The target was a cyclic nucleotide-binding domain-containing protein from Cyanobacteriota.

Target sequence: MLEPAETVKIFQKQPTIKKFSSGQTIFTDGEVGDCMYGILSGEVELYVDGKVVETIHAGDVFGMGALVVPEQTRASTAIAKTDSELAILDRRGFLFAVQETPMFALLVMRSYSERLRTLKRSI

Starting nanobody, numbered sequentially along the chain: QVQLVESGGGSVQAGGSLRLSCAASGNIRSLWAVGWFRQAPGKEREGVAALLPGEDFTYYADSVKGRFTVSLDNAKNTVYLQMNSLKPEDTALYYCAAKKAPWIFLFLYEKIYDYWGQGTQVTVSA

A model of the two together, with the target as the first chain:
């Protein structure tokens, strides 16, 4: 069981930040994933079968699928569309954040719901 | 464009209370998040508390949880930080900050906030 104070400090004070250059692959469809991402700046495209299916903007998140499905695999390839700064939250941090801050889970679900609505309109 | 003005700072003895105010231009409910930050001399600025006006949601740093309360007065277009049981280590310049666009996490991370007030000083003597 995670210690609440340690996880909260990481979430509050210093996110792990990684920079990606335009065109750089963040993760590839089918690989095992152990973290999710939040976009601090820039944009990320998600690809399925070589086709862009989503563009994710600053303030939003992606990559949670691998943290919640039993296979722990990526369902898309993520590529930085522009130079991007990404906050990284590993599986342990994600599970703790959901447990300690239920609103975080609701905001993630809202993001997915809005993106799903957009995809439905494109059919 | 959002303008934020803090007030309510001052000097108080340890164990005392202060209430800080953050008055916003425009409709405060149009903001996604309002955060309180503080910077003590020689230290980095740190997040203290955050409120999401549209979601009735608040979040606190561990160091102030149980002692500080953030709240919204919609009619006065103002966010408050009620600071109780003050300690000398709470001495700092306190800032109000706002995020207008939706944001999902890291509400106590200063770099997500786009608009900042000038700060109000809080001094807690032993």
């Amino acid at each position: 069981m995670l210690e609440p104070a340690e996880t909260v400090k990481i979430f509050q004070k210093q996110p792990t930040i990684k920079k990606f250059s335009s065109g750089q692959t963040i993760f590839t469809d089918g690989e095992v994933g152990d973290c999710m991402y939040g976009i601090l700046s820039g944009e990320v495209e998600l690809y399925v079968d070589g086709k862009v299916v989503e563009t994710i903007h600053a303030g939003d998140v992606f990559g949670m699928g691998a943290l919640v499905v039993p296979e722990q695999t990526r369902a898309s390839t993520a590529i930085a569309k522009t130079d991007s700064e990404l906050a990284i939250l590993d599986r342990r941090g994600f599970l703790f954040a959901v447990q300690e801050t239920p609103m975080f889970a609701l905001l993630v679900m809202r993001s997915y719901s809005e993106r799903l609505r957009t995809l439905k309109r494109s059919i | 464009q959002v303008q934020l003005v803090e007030s309510g700072g001052g000097s108080v003895q340890a164990g005392g209370s202060l209430r800080l105010s953050c008055a916003a231009s425009g409709n405060i409910r149009s903001l996604w998040a309002v955060g309180w930050f503080r910077q003590a001399p020689g230290k980095e600025r740190e997040g203290v508390a955050a409120l999401l006006p549209g979601e009735d949601f608040t979040y606190y740093a561990d160091s102030v949880k149980g002692r500080f309360t953030v709240s919204l007065d919609n009619a006065k277009n103002t966010v408050y930080l009620q600071m109780n049981s003050l300690k000398p280590e709470d001495t700092a310049l306190y800032y109000c900050a706002a995020k207008k666009a939706p944001w999902i996490f890291l509400f106590l991370y200063e770099k997500i906030y786009d608009y900042w007030g000038q700060g109000t000083q809080v001094t807690v003597s032993a």

However plausible they appear, all structures and binding effects described here were computed rather than measured.

## Candidate 1

The A33L mutation in CDR1 of the starting nanobody was predicted to enhance affinity. Neither alanine nor leucine made a persistent contact with the target, and binder Y109 lost its packing against target I17, so the contacts did not explain the gain. A larger hydrophobic side chain may have supported the binding loops from within the nanobody. This candidate became the template, the best design so far and the basis for further mutations.

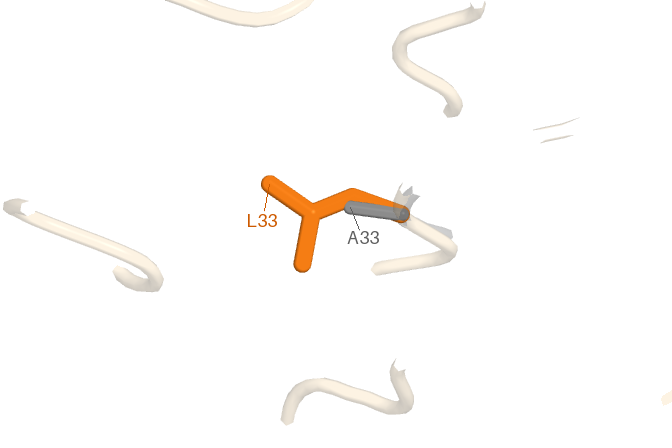
The A33L site, with no target residue near enough to be drawn; close-ups show the old side chain in gray, the new one in orange and target residues in blue. Only one of the repeated predictions is pictured each time, with dashes for its possible hydrogen bonds; a bond that most other predictions lack is treated as absent in the text.

## Candidate 2

With E55G and F57H in CDR2 and L108T in CDR3, computed binding went down sharply, and the complex could not be modelled reliably. In the template, binder E55 formed a salt bridge with target R110 and lay against M103, while binder F57 covered target T101 and M103. Binder L108 only grazed target Q12. Glycine removed the charge and histidine made the aromatic ring more polar, either of which could have weakened the hold of CDR2. The template was retained.

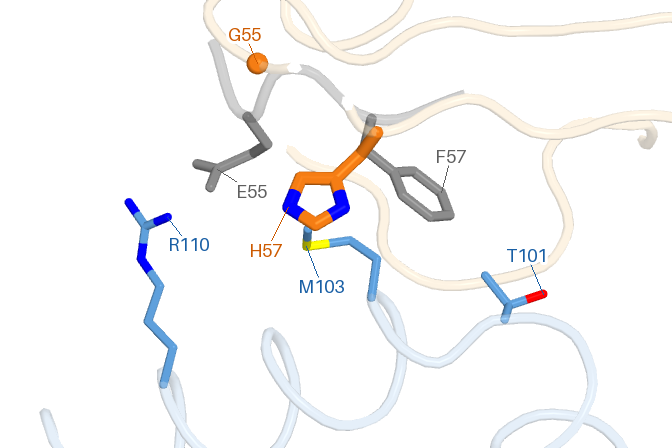
F57H and E55G superimposed on the template's pose, with target T101, M103 and R110.

## Candidate 3

A candidate combining Y59F in CDR2 with I104V and Y109V in CDR3 was predicted to bind much more weakly and was discarded. No dependable binding mode emerged. In the template, binder Y59 rested on target Q12 and T101, and binder Y109 on target P15 and L40. Binder I104 made a backbone hydrogen bond with target G59 and contacted D60, V61, L107 and V108. Both valines reduced the surface available for packing, but their effects could not be separated from the loss of the Y59 hydroxyl.

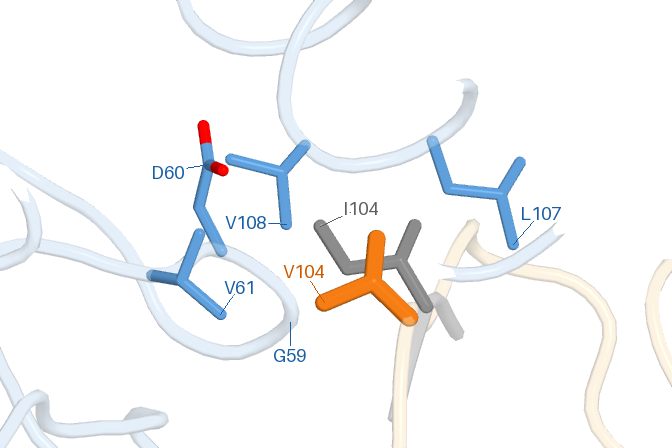
I104V beside target G59, D60, V61, L107 and V108.

## Candidate 4

L52M in CDR2, together with I104L and L108T in CDR3, was computed to be unfavorable. Binder M52 packed against target L107, which the original leucine had only brushed. Binder L104 kept the backbone hydrogen bond to target G59 and the contacts with D60 and L107, but lost V61 and V108. Binder T108 had no lasting contact, and binder Y59 separated from target T101. Since leucine and isoleucine are similar in size, the lost packing suggested that branching mattered at position 104, although the mutation was not tested alone. The template was unchanged.

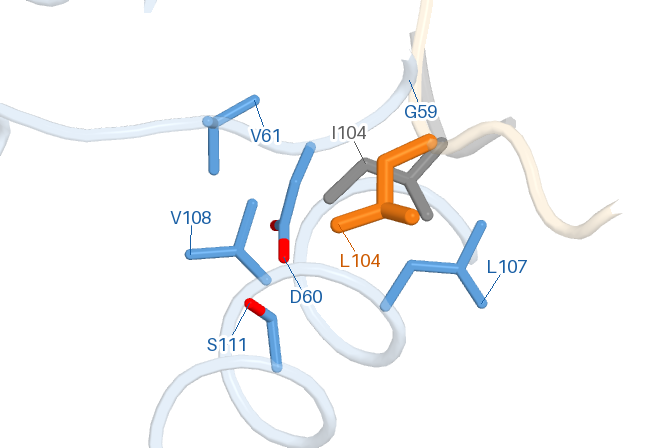
I104L among target G59, D60, V61, L107, V108 and S111.

## Candidate 5

The CDR3 mutations K99Q, W103F and L106G yielded a candidate that was predicted to bind more tightly. Binder position 99 had no stable target contact before or after. Binder F103 lay against target L40, A58 and G59 just as tryptophan had, so the smaller ring appeared sufficient. Binder G106 gave up the leucine's packing on target F11, Q12 and P15 and instead hydrogen-bonded to Q12 through its backbone.

Nearby, binder F107 gained backbone hydrogen bonds with target Q12, and binder F105 reached target A87. Glycine permits backbone conformations that leucine disfavors and may have let the loop settle closer to the target, though no mutation could be credited individually. All three were carried into the new template.

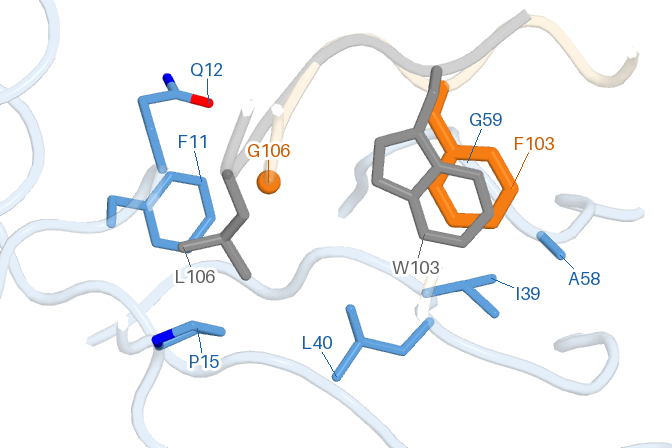
W103F and L106G with target F11, Q12, P15, I39, L40, A58 and G59.

## Candidate 6

I112F in CDR3 was expected to reduce affinity substantially and was not kept. The phenylalanine packed against target L40, which isoleucine had scarcely reached, and binder Y109 gained a contact with target Q14. These added contacts did not account for the decline. One possibility was that the bulky ring strained the conformation of the loop.

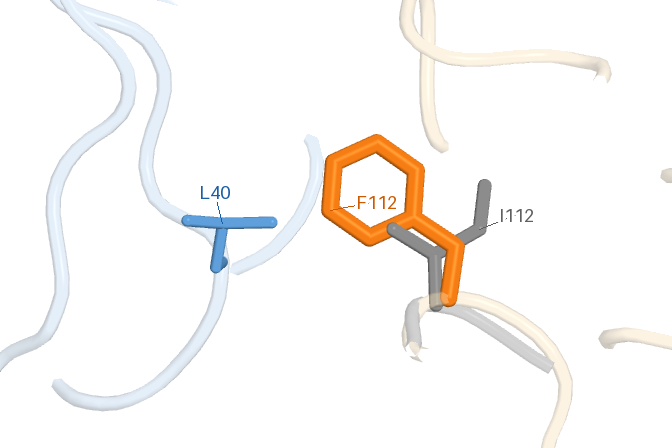
I112F next to target L40.

## Candidate 7

Computed binding fell steeply with Y59G, F105L and Y109R, and the position of the nanobody became uncertain. In the template, binder Y59 contacted target Q12, E100 and T101 and hydrogen-bonded to E100. Binder F105 sat among target F11, G38, I39, L40, G59, A87 and F104, a largely nonpolar site well suited to a phenyl ring. Binder Y109 made a backbone hydrogen bond with target Q12 and covered K13, P15, I17 and L40. Removing all three rings probably cost considerable packing, and the arginine may also have been repelled by target K13. The mutations were dropped.

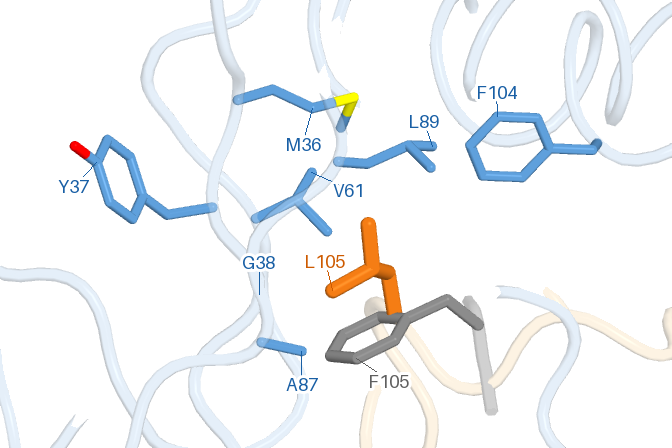
F105L with target M36, Y37, G38, V61, A87, L89 and F104.

## Candidate 8

The combination of E55Y, F105E and L108V was computed to be strongly unfavorable, with no credible arrangement of the complex. Tyrosine at binder position 55 could not reproduce the salt bridge with target R110. Glutamate at 105 introduced a charge where the phenyl ring had met nonpolar surface, and burying it would probably have been costly. Valine shortened binder L108, which in the template leaned on target K13 and shared a backbone hydrogen bond with Q12. The individual effects were unresolved, and the template stood.

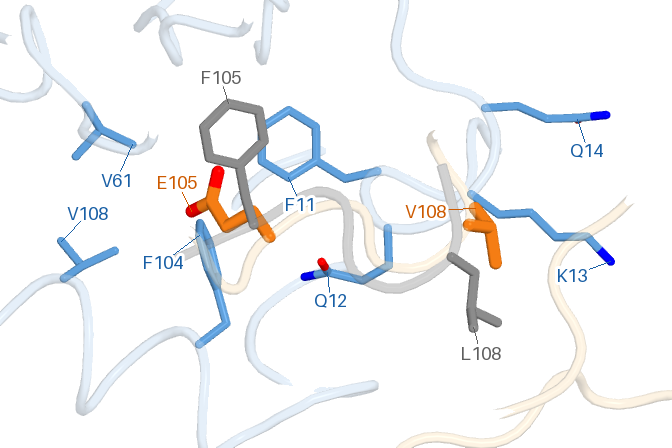
F105E and L108V overlaid on the template's pose, with target F11, Q12, K13, Q14, V61, F104 and V108.

## Candidate 9

K100N in CDR3 was predicted to weaken binding and was set aside. Neither side chain engaged the target consistently, so the contacts offered no explanation. The lysine may have contributed through its charge or by helping to shape the loop.

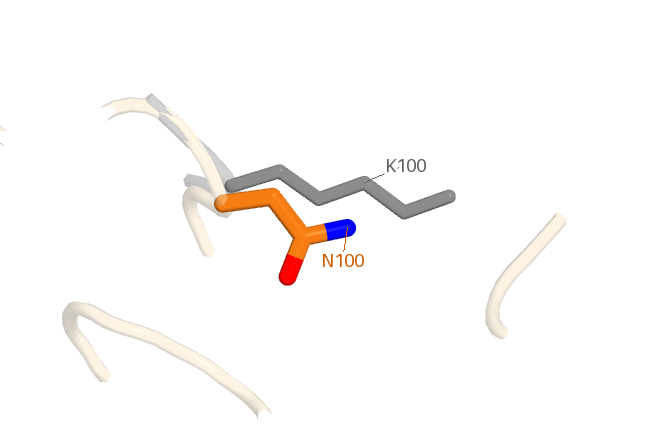
The K100N site, with no target residue close enough to be drawn.

## Candidate 10

With L31F in CDR1 and I112V in CDR3, computed binding went up. Binder position 31 remained without a persistent target contact, and V112, like isoleucine, only skimmed target L40. Binder K111 gained packing on that leucine while binder F105 lost it, and a salt bridge between binder framework residue E46 and target K13 disappeared. These shifts did not clearly explain the gain. A preference for a compact side chain at 112 would also fit the I112F result, but L31F could equally have been responsible. Both mutations entered the template.

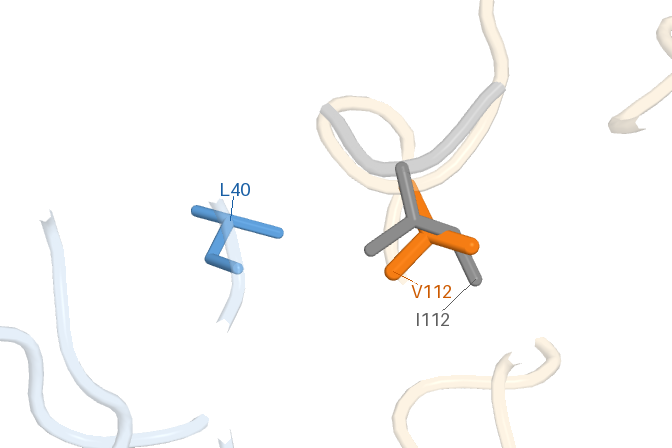
I112V next to target L40.

## Candidate 11

F107Q in CDR3 was expected to reduce affinity greatly. Binder F107 had packed on target Q12 and hydrogen-bonded to it through the backbone, whereas the glutamine made only marginal contact. Binder Y59 also lost its contacts with target Q12 and E100, including the hydrogen bond to E100. Because glutamine has the same backbone groups, the ring had probably helped to position both its own loop and the neighboring CDR2. The template kept F107.

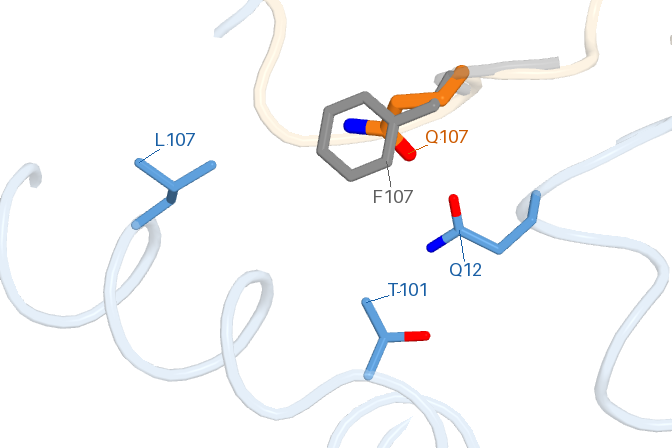
F107Q with target Q12, T101 and L107.

## Candidate 12

A candidate carrying Y59F, I104Y and Y109Q was predicted to bind far more weakly and could not be placed on the target with any certainty. Phenylalanine at binder position 59 lacked the hydroxyl suited to hydrogen bonding with target E100. Tyrosine at 104 may have been too large for the site formed by target V61, L107 and V108. Glutamine at 109 offered less nonpolar surface to target P15, I17 and L40. Any of these could have contributed, and none was retained.

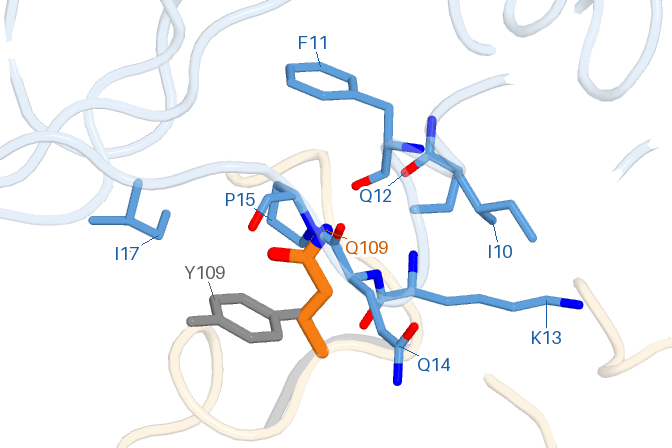
Y109Q superimposed on the template's pose, with target I10, F11, Q12, K13, Q14, P15 and I17.

## Candidate 13

On its own, Y109W was computed to be highly unfavorable. The tryptophan still contacted target K13, P15 and L40, but lost the packing on I17 and the backbone hydrogen bond with Q12. The larger ring may have displaced the main chain, suggesting that aromatic character alone was insufficient here. Tyrosine remained in the template.

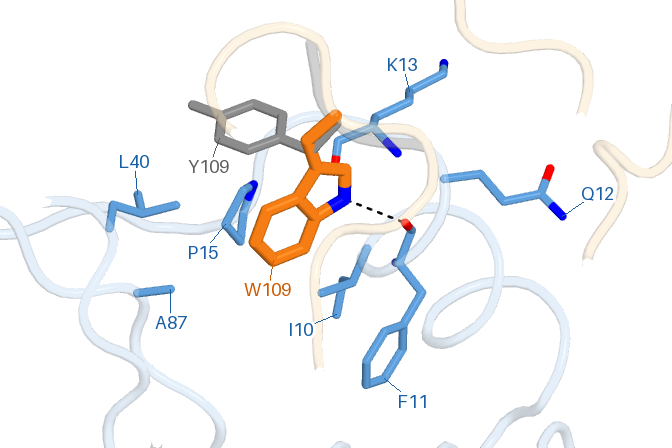
Y109W with target I10, F11, Q12, K13, P15, L40 and A87.

## Candidate 14

P102E in CDR3 lowered computed binding drastically, leaving no well-defined complex. Binder P102 had been only at the margin of target G59, so lost contact was an unlikely cause. Proline restricts the backbone and may have held the following residues in their binding conformation, although the new negative charge could also have interfered. The mutation was rejected.

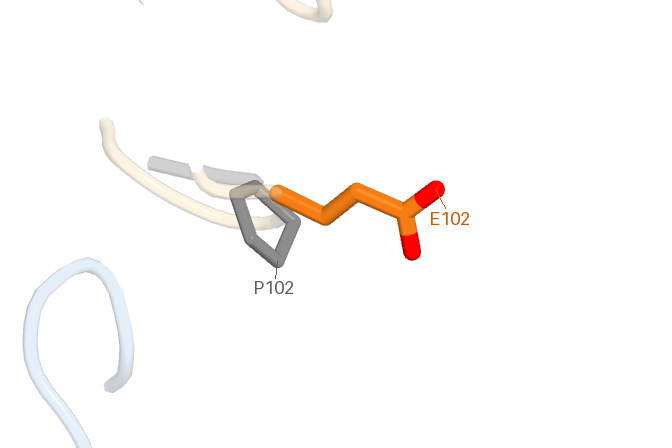
P102E overlaid on the template's pose, with no target residue near enough to be drawn.

## Candidate 15

Together, F103I, I104V and F107H were expected to reduce affinity severely, and the modelled orientation was unreliable. Isoleucine removed the ring that lay over target L40, A58 and G59, and valine shortened the side chain reaching target V61, L107 and V108. Histidine placed a more polar ring beside target Q12. The result agreed with the earlier losses involving binder positions 104 and 107 but isolated neither. The template was again retained.

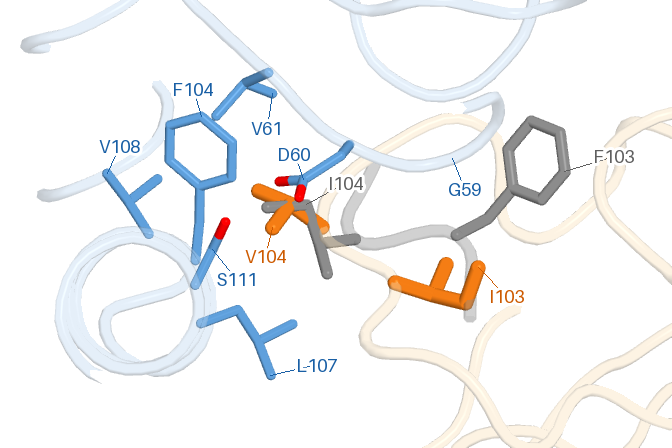
I104V and F103I with target G59, D60, V61, F104, L107, V108 and S111.

## Candidate 16

The L108F mutant was predicted to bind much more weakly and was not adopted. Its backbone hydrogen bond moved from target Q12 to F11, and its packing from K13 to Q12. Binder G106 lost its hydrogen bond to target Q12, as did binder F107 to the Q12 main chain, and binder Y59 no longer packed on target E100. Although binder F105 regained contact with target L40, the larger side chain appeared to have pushed the loop out of register.

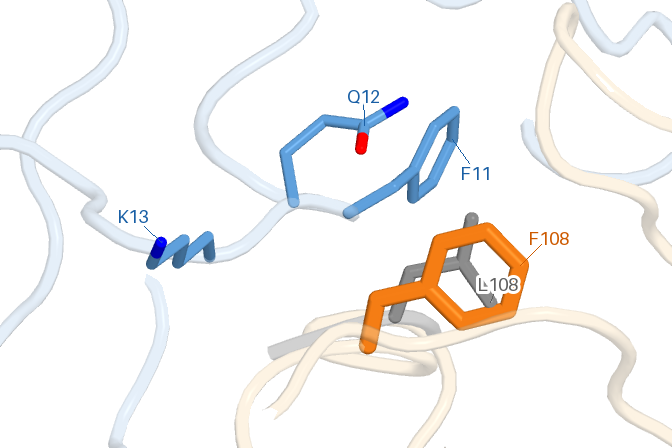
L108F with target F11, Q12 and K13.

## Final design and target preferences

Candidate 10 was the best design overall. It carried L31F, A33L, K99Q, W103F, L106G and I112V, had a confidently modelled interface, and was predicted to bind much more tightly than the starting nanobody.

Final sequence: QVQLVESGGGSVQAGGSLRLSCAASGNIRSFWLVGWFRQAPGKEREGVAALLPGEDFTYYADSVKGRFTVSLDNAKNTVYLQMNSLKPEDTALYYCAAQKAPFIFGFLYEKVYDYWGQGTQVTVSA

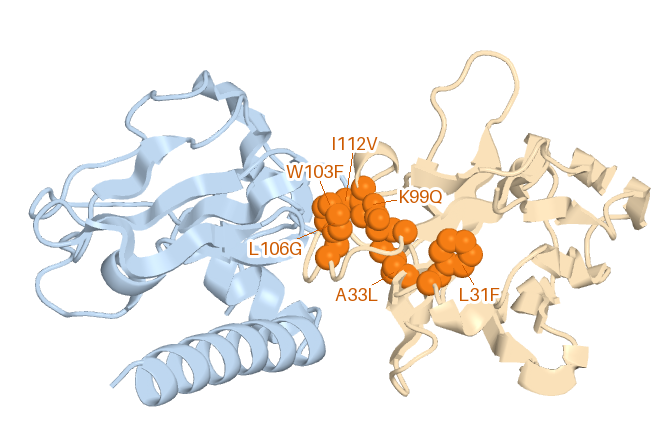
The final complex, with the target in pale blue, the binder in pale orange and side chains that differ from the start as orange spheres.

The predictions favored a closely fitted, hydrophobic CDR3. This meant an aromatic ring at binder position 103 over target L40, A58 and G59, isoleucine at 104 against target V61, L107 and V108, and phenylalanine at 105 against target F11, G38, I39 and A87. Binder G106, F107, L108 and Y109 formed backbone hydrogen bonds with target Q12, with the tyrosine also covering K13, P15, I17 and L40. Outside CDR3, the favored design paired binder E55 with target R110, Y59 with target E100, F57 with target T101 and M103, and W32 with target L107. The preferences at 55, 57, 59 and 103 to 106 rested on combined mutations and were less certain, and W32 was never varied.

Single mutations indicated what to avoid in the binder: bulkier side chains at 108, 109 and 112, glutamine in place of F107, and the replacement of P102 with glutamate or K100 with asparagine. Overall, the predictions favored side chains that preserved the fit of the CDR3 backbone along target Q12 over those that merely added contact surface.